# Fitting a Minibinder to a Bacteroidota Acyltransferase

The target, an acyltransferase from Bacteroidota (possibly one domain of it): MIFARTSIHIGQGCAISWNCELIDDDMHSLLEGDSKLPSAKPITIGEHVWIGANSKILKGVNIGNGAIVAAGSIVTKDVPDGALVGGVPAKVIKYNVNWA

The starting minibinder, 94 residues long: SPSFREQKRMARRYIRILQRLLESPKLDSDVRAVVRELIIALRELIQRIRAAREAIRRAPEGERRRARRRAQRRFGLFLSATSQFIRAVEELAS

A model of the two together, with the target as the first chain:
């Protein structure tokens, strides 16, 4: 099985900062690129999502439209639409945010 | 759009604001850790702005304007999102 982009969906208008990893199984990420034969869970990122630098998005996570992921976060659970999340593991810091 | 010099100045100002917010007794440890990570990312942003300016200086002349605009836009988005994060933390610290 290839961890190709078919396991990761990213909506329009997103901004993904540097050194981010989208890890759909077994610690491999799209940004670091490698193929392995594991059980993958898709990552879905909605529209107008901002992902701060040095963040990791783990397998099976759905990030809602307009969400903000603070720098250095490890996102292990779904993020609601318009939520600002941060930390290791990421938690909701504020709801109903809007960004550019 | 703001110049690279203005963007570095904004990043330094945001670092100072975040450092001051870390002095609030009202922030829990999880939020403090997030603030510290953002300070690190802002310092990295300053280095990336510096590197982009150097890379653009070495780029073919016909590509410099587009490269500068793209870099300034991406740095500007980071700074804009940072301002939203600061507002959220200020509410928690109030």
């Amino acid at each position: 099985m290839i961890f190709a982009r078919t396991s990761i969906h990213i909506g329009q208008g997103c901004a993904i900062s540097w050194n981010c990893e989208l890890i759909d199984d077994d610690m491999h990420s799209l940004l670091e690129g490698d193929s392995k034969l594991p059980s993958a869970k898709p990552i879905t990122i909605g529209e107008h999502v901002w992902i701060g630098a040095n963040s990791k998005i783990l397998k099976g996570v759905n990030i809602g439209n307009g969400a903000i992921v603070a720098a250095g976060s490890i996102v292990t659970k779904d993020v609601p639409d318009g939520a600002l999340v941060g930390g290791v593991p990421a938690k909701v810091i504020k709801y109903n945010v809007n960004w550019a | 759009s703001p110049s690279f010099r203005e963007q570095k100045r904004m990043a330094r100002r945001y670092i100072r604001i975040l450092q001051r917010l870390l002095e609030s007794p009202k922030l829990d440890s999880d939020v403090r850790a997030v603030v510290r990570e953002l300070i690190i990312a802002l310092r990295e942003l300053i280095q990336r702005i510096r590197a982009a300016r150097e890379a653009i200086r070495r780029a073919p002349e016909g590509e410099r304007r587009r490269a500068r605009r793209r870099a300034q836009r991406r740095f500007g988005l980071f700074l804009s999102a940072t301002s939203q994060f600061i507002r959220a933390v200020e509410e928690l610290a109030s």

The target's site combines loops, carrying Trp18, Trp50, Ala71 and Trp99, with strands carrying Leu84, Lys91, Ile93 and Lys94. The binder meets it with helices 2 and 3. All structures and binding outcomes here are computed, not measured.

Each round mutates the template, the best design so far, which stays in place unless a variant improves on it. Residues below are the binder's unless marked as the target's.

## The two contact helices

Round 1. What does Asp30Ser/Arg43Glu do?

Prediction: Computed binding goes down, and the complex becomes uncertain. Asp30 on helix 2 forms a salt bridge with target Lys91, while Arg43 has no steady partner. Losing the charge pair is the likelier cause.

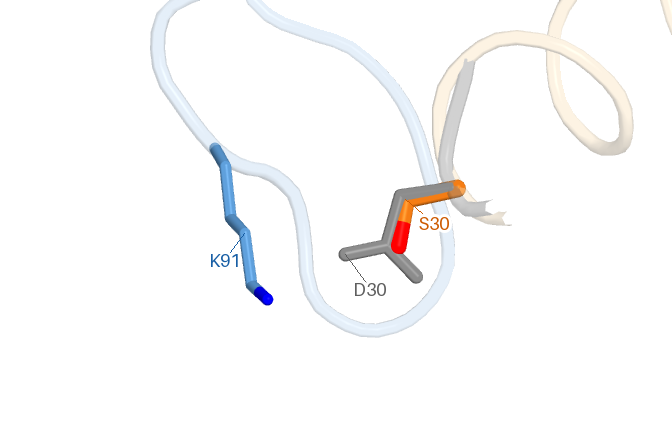
Asp30Ser overlaid on the template's pose near target Lys91, with the old side chain gray, the new one orange and target residues blue. Only one of the repeated predictions is pictured each time, with dashes for its possible hydrogen bonds; the text counts only contacts that most of the models share.

Round 2. How does Glu37His/Phe85Trp fare?

Prediction: It is far less likely to bind, by the model, which cannot place it reliably. Glu37 only grazes target Ala71 and Gly72, while Phe85 on helix 3 rests against target Leu84. Tryptophan may be too bulky there.

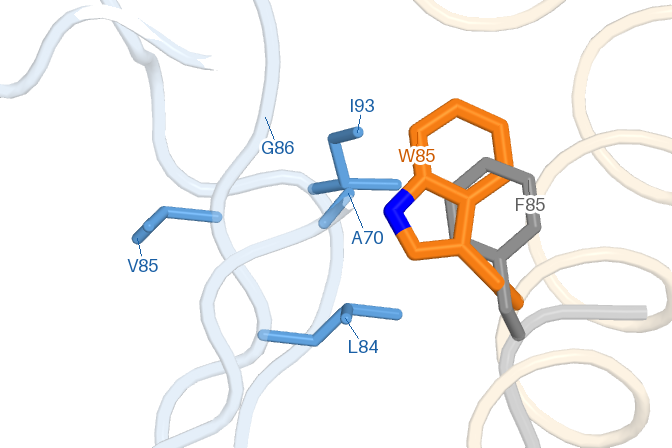
Phe85Trp among target Ala70, Leu84, Gly86 and Ile93.

Round 3. What about Arg32Lys/Gln84Glu?

Prediction: The pair is computed to be favorable and becomes the template. Position 32 makes no lasting contact either way. Where Gln84 brushes target Ile68 and Asn98, Glu84 packs against target Asn98 and Trp99, suggesting that the gain comes from this closer fit.

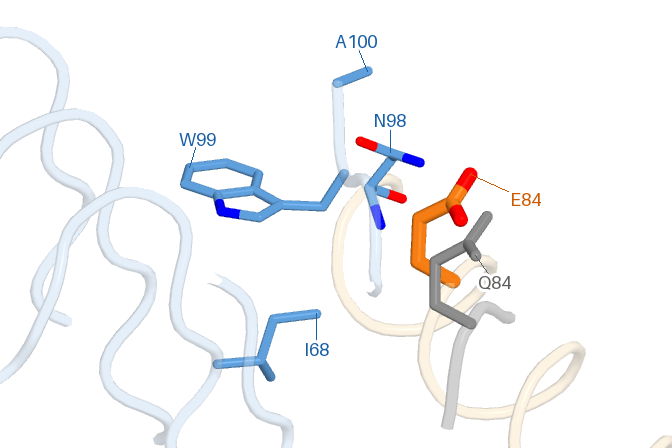
Gln84Glu beside target Ile68, Asn98 and Trp99.

## Around the target's tryptophans

Round 4. Which way does Ala81Leu/Glu84Asp move things?

Prediction: Computed binding drops sharply, leaving no dependable pose. Ala81 lies against target Trp50, where leucine may not fit, and the shorter aspartate may not reach target Asn98 and Trp99.

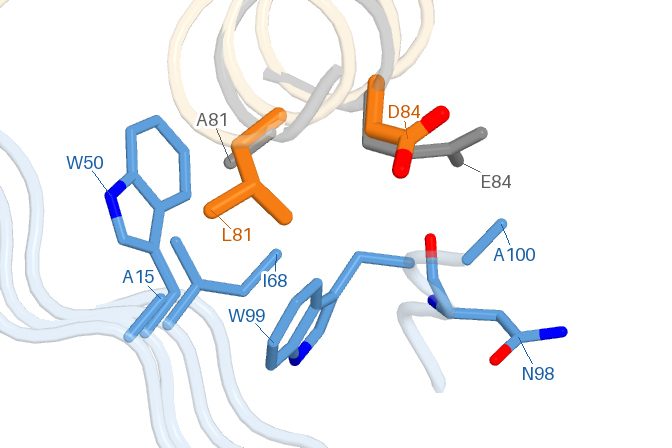
Ala81Leu/Glu84Asp with target Trp50, Asn98 and Trp99.

Round 5. What follows from Asp30Val/Leu45Phe?

Prediction: It is computed to be strongly unfavorable, and its placement is unclear. Valine cannot keep the salt bridge to target Lys91, and phenylalanine may crowd target Trp18, which Leu45 normally touches.

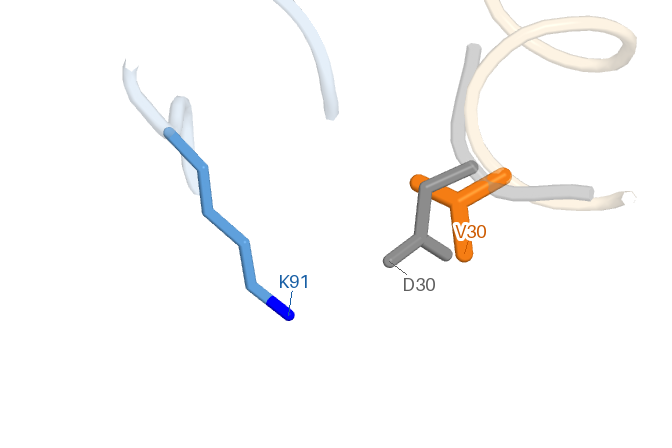
Asp30Val overlaid on the template's pose near target Lys91.

Round 6. And Phe78Tyr/Ala81Leu?

Prediction: Binding is much less likely, by the model, and no clear complex emerges. Phe78 nestles against target Ser17, Trp18 and Trp50, where an added hydroxyl could be costly to bury. Ala81Leu now figures in two large losses, although never alone.

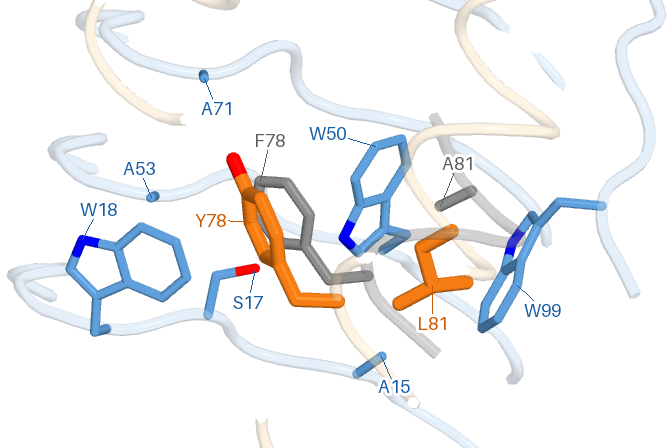
Phe78Tyr/Ala81Leu with target Ser17, Trp18 and Trp50.

Round 7. What should we expect of Asp30Asn/Leu45Ile?

Prediction: Computed binding falls steeply, with no trustworthy pose. Asparagine keeps aspartate's size but lacks the charge that attracts target Lys91. Isoleucine branches nearer the backbone than leucine and may fit target Trp18 less well.

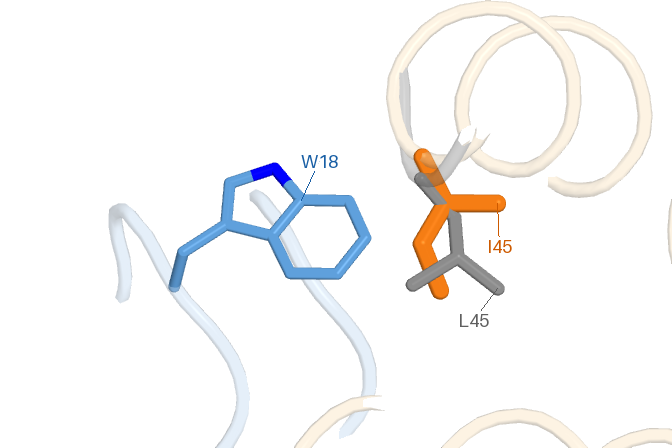
Leu45Ile beside target Trp18.

## The target's lysines and nearby loops

Round 8. How does Leu77Ile/Glu91Asn compare?

Prediction: It is computed to be unfavorable. On helix 3, position 77 shifts its packing from target Ala15 to target Trp99. Glu91's salt bridge with target Lys94 dwindles to a glancing contact, plausibly the greater cost.

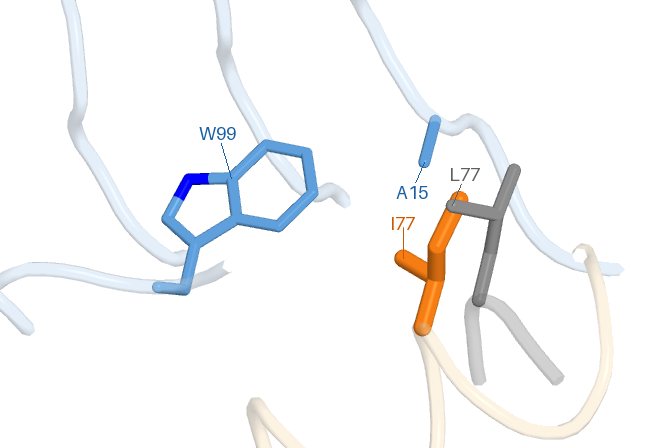
Leu77Ile with target Ala15 and Trp99.

Round 9. What happens with Arg48Val/Glu91Asp?

Prediction: It is far less likely to bind, by the model, and its position is unresolved. Valine probably cannot cover target Trp18 as the long Arg48 does. Aspartate keeps Glu91's charge but may fall short of target Lys94.

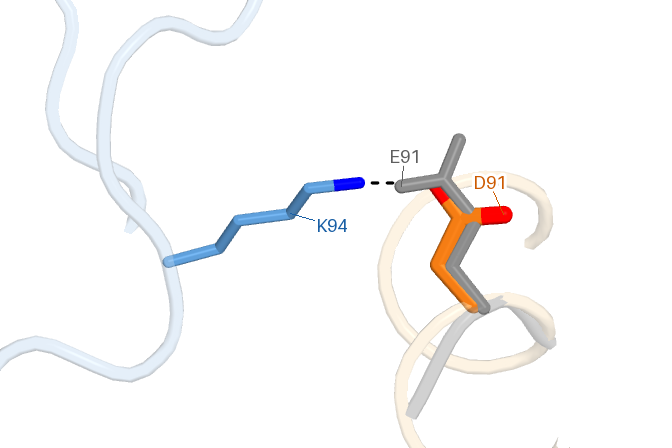
Glu91Asp beside target Lys94.

Round 10. Where does Asp30Met/Ala41Ile lead?

Prediction: Computed binding goes far down, without a credible complex. The charge facing target Lys91 disappears again. Ala41 lightly touches target Trp18, Ala53 and Ala71, and isoleucine may overfill that gap.

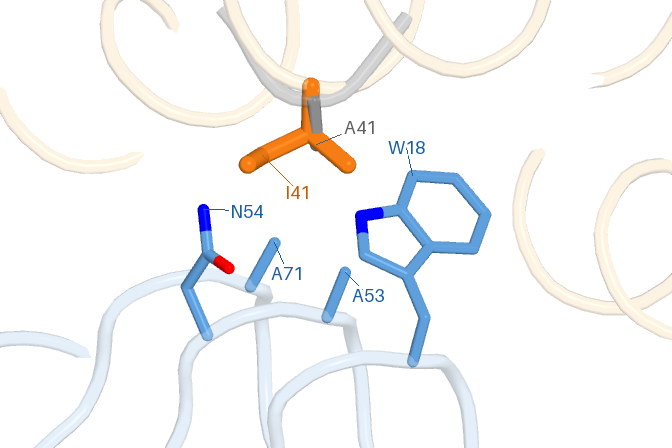
Ala41Ile among target Trp18, Ala53, Asn54 and Ala71.

Round 11. What does Ser80Leu/Glu91Trp bring?

Prediction: Binding is less likely, by the model. Position 80 only skims target Ala100 with either side chain. Trp91 finds no steady contact to replace the bridge to target Lys94, which probably explains the decline.

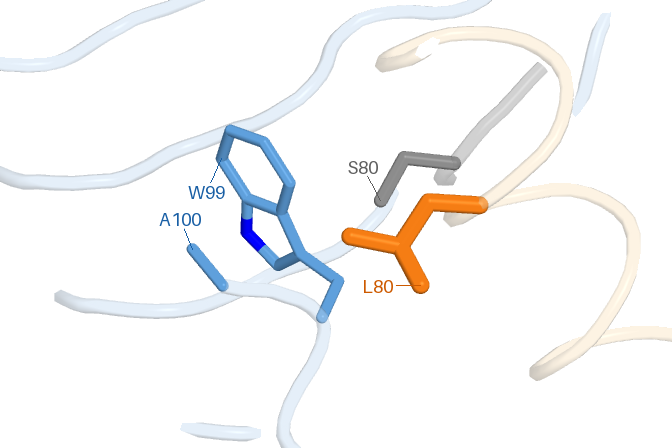
Ser80Leu near target Trp99 and Ala100.

Round 12. How about Leu77Val/Thr82Leu?

Prediction: The pair is computed to be very unfavorable, and its pose is doubtful. Valine may lose Leu77's contact with target Ala15, while Thr82 has no regular partner. These contacts do not explain so large a loss.

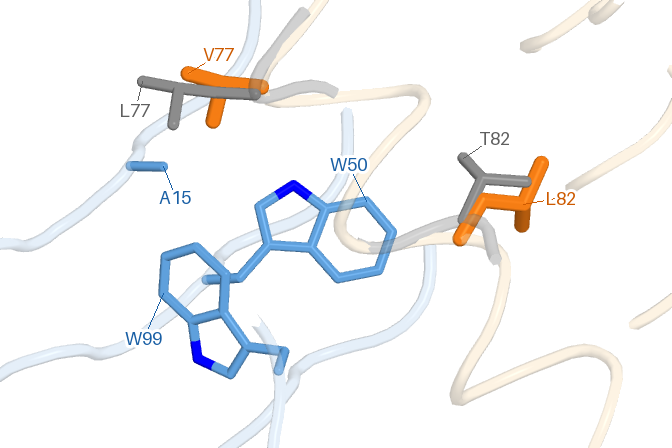
Leu77Val/Thr82Leu with target Ala15, Trp50 and Trp99.

## The target's Ala71 loop and its surroundings

Round 13. What is the effect of Thr82Glu/Phe85Tyr?

Prediction: Computed binding goes down. Yet Tyr85 keeps Phe85's contacts with target Ala70 and Leu84 and adds target Gly86 and Ile93. Glu82 now grazes target Ala71, and Leu38 packs against it. The contacts alone do not explain the loss, though burying polar groups may cost more than the packing returns.

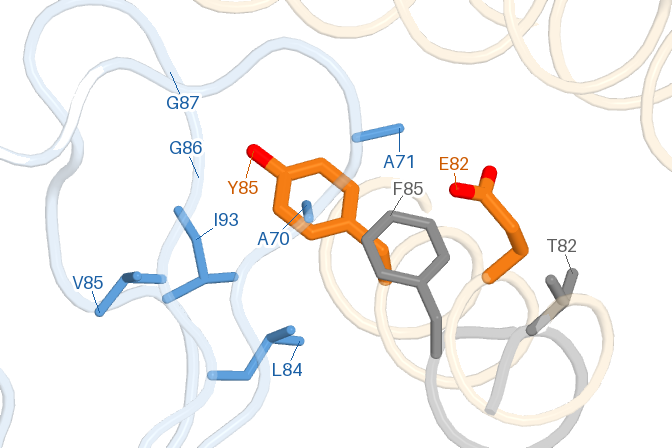
Thr82Glu/Phe85Tyr with target Ala70, Ala71, Leu84, Gly86 and Ile93.

Round 14. How does Asp30Val/Leu38Glu turn out?

Prediction: It is much less likely to bind, by the model, and cannot be placed with confidence. Helix 2 loses its charge opposite target Lys91 and gains one where Leu38 brushes target Ala71. Either could be responsible.

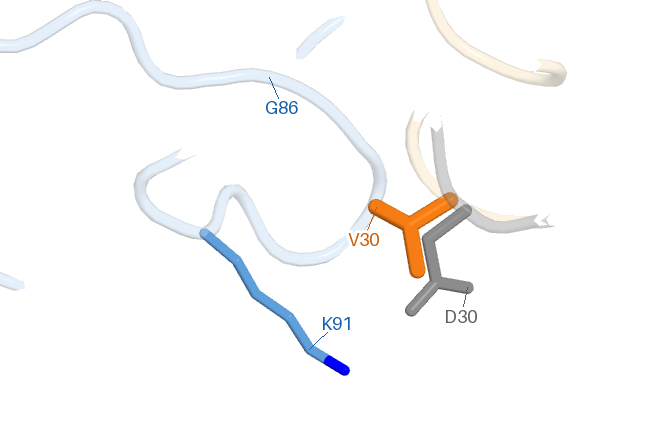
Asp30Val overlaid on the template's pose near target Gly86 and Lys91.

Round 15. And Leu38Glu/Arg43Glu?

Prediction: Computed binding goes up greatly, making this the template. Glu38 hydrogen-bonds to the backbone of target Ala71, which leucine's side chain cannot do, while position 43 still lacks a stable contact. Glu84 gains a hydrogen bond to the backbone of target Asn98, although Glu37 stops packing against target Gly72, and Phe78 against target Ser17.

The new hydrogen bonds plausibly drive the gain. Each mutation appears earlier in a losing pair that replaces Asp30, which points to that replacement as the trouble in rounds 1 and 14.

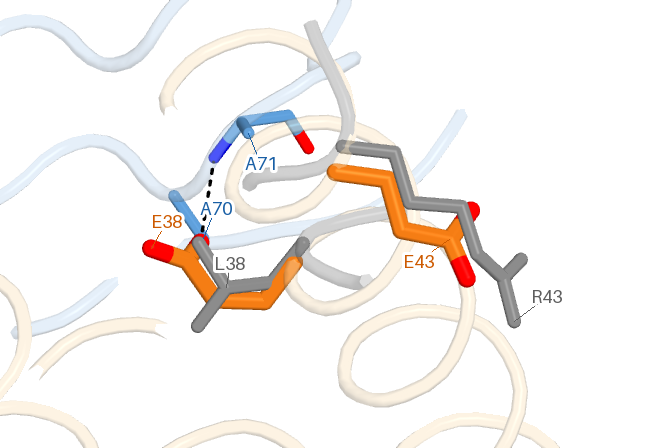
Leu38Glu/Arg43Glu with target Ala70 and Ala71.

## The target's Trp18 and strands

Round 16. What comes of Arg48Leu/Glu91Leu?

Prediction: It is computed to be strongly unfavorable. Leu48 still lies against target Trp18, but Leu91 scarcely reaches target Lys94 and cannot pair with its charge. Glu37 regains target Gly72, while Asp30 loses its bridge to target Lys91 and Glu84 its contact with target Val97. Losing both salt bridges likely matters.

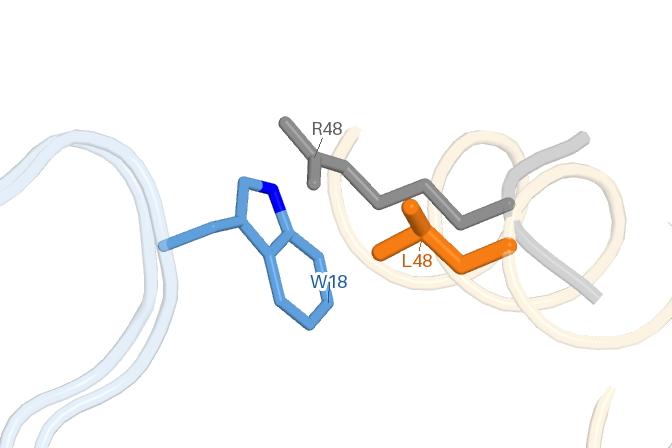
Arg48Leu beside target Trp18.

Round 17. What does Val34Leu/Ala88Trp do?

Prediction: Computed binding falls sharply. Leu34 keeps Val34's contact with target Gly86 but loses target Ile93. Trp88 spreads from alanine's partner, target Lys94, onto target Leu84 and Ile93. Meanwhile Asp30's salt bridge and the backbone hydrogen bonds made by Glu38 and Glu84 vanish, suggesting that the added bulk displaces the helices.

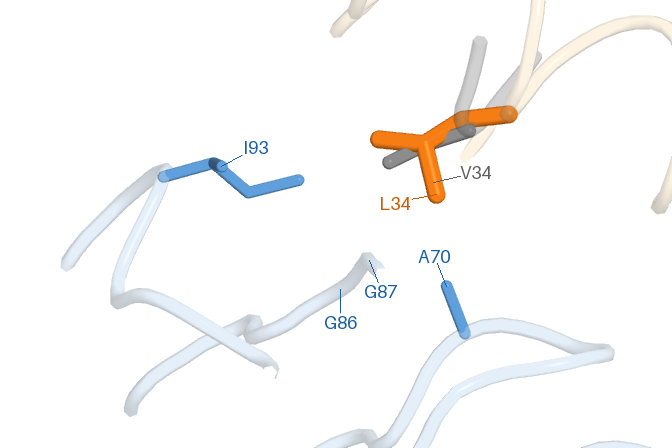
Val34Leu among target Ala70, Gly86 and Ile93.

## The whole interface

The best design comes from round 15 and carries Arg32Lys/Leu38Glu/Arg43Glu/Gln84Glu. By the model, it is far more likely to bind than the start, and its interface is confidently predicted.

Its sequence: SPSFREQKRMARRYIRILQRLLESPKLDSDVKAVVREEIIALEELIQRIRAAREAIRRAPEGERRRARRRAQRRFGLFLSATSEFIRAVEELAS

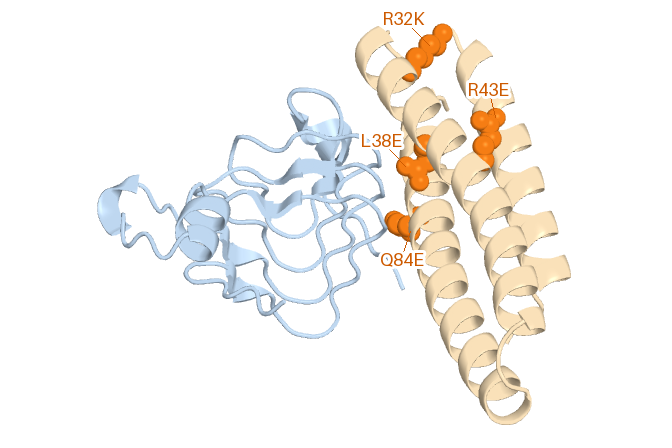
The final complex, with the target pale blue, the binder pale orange and side chains that differ from the start as orange spheres.

What does this target want? The predictions favor acidic side chains around a snug hydrophobic center. Asp30 and Glu91 pair with target Lys91 and Lys94, respectively. Glu38 and Glu84 reach the target's backbone at Ala71 and Asn98, and Glu44, never varied, hydrogen-bonds to target Trp18 and Asn54.

For packing, Leu45, the long Arg48 and aromatic Phe78 cover target Trp18, while Phe78 and small Ala81 meet target Trp50. Val34, Phe85 and Ala88 fit against the target's strands.

Because the mutations come in pairs, individual preferences remain inferences. Still, the predictions argue against removing the charge at binder positions 30 or 91, shortening the glutamates at 84 or 91, and adding bulk at 34, 41, 78, 81, 85 or 88. They favor keeping salt bridges and backbone hydrogen bonds over simply touching more of the target.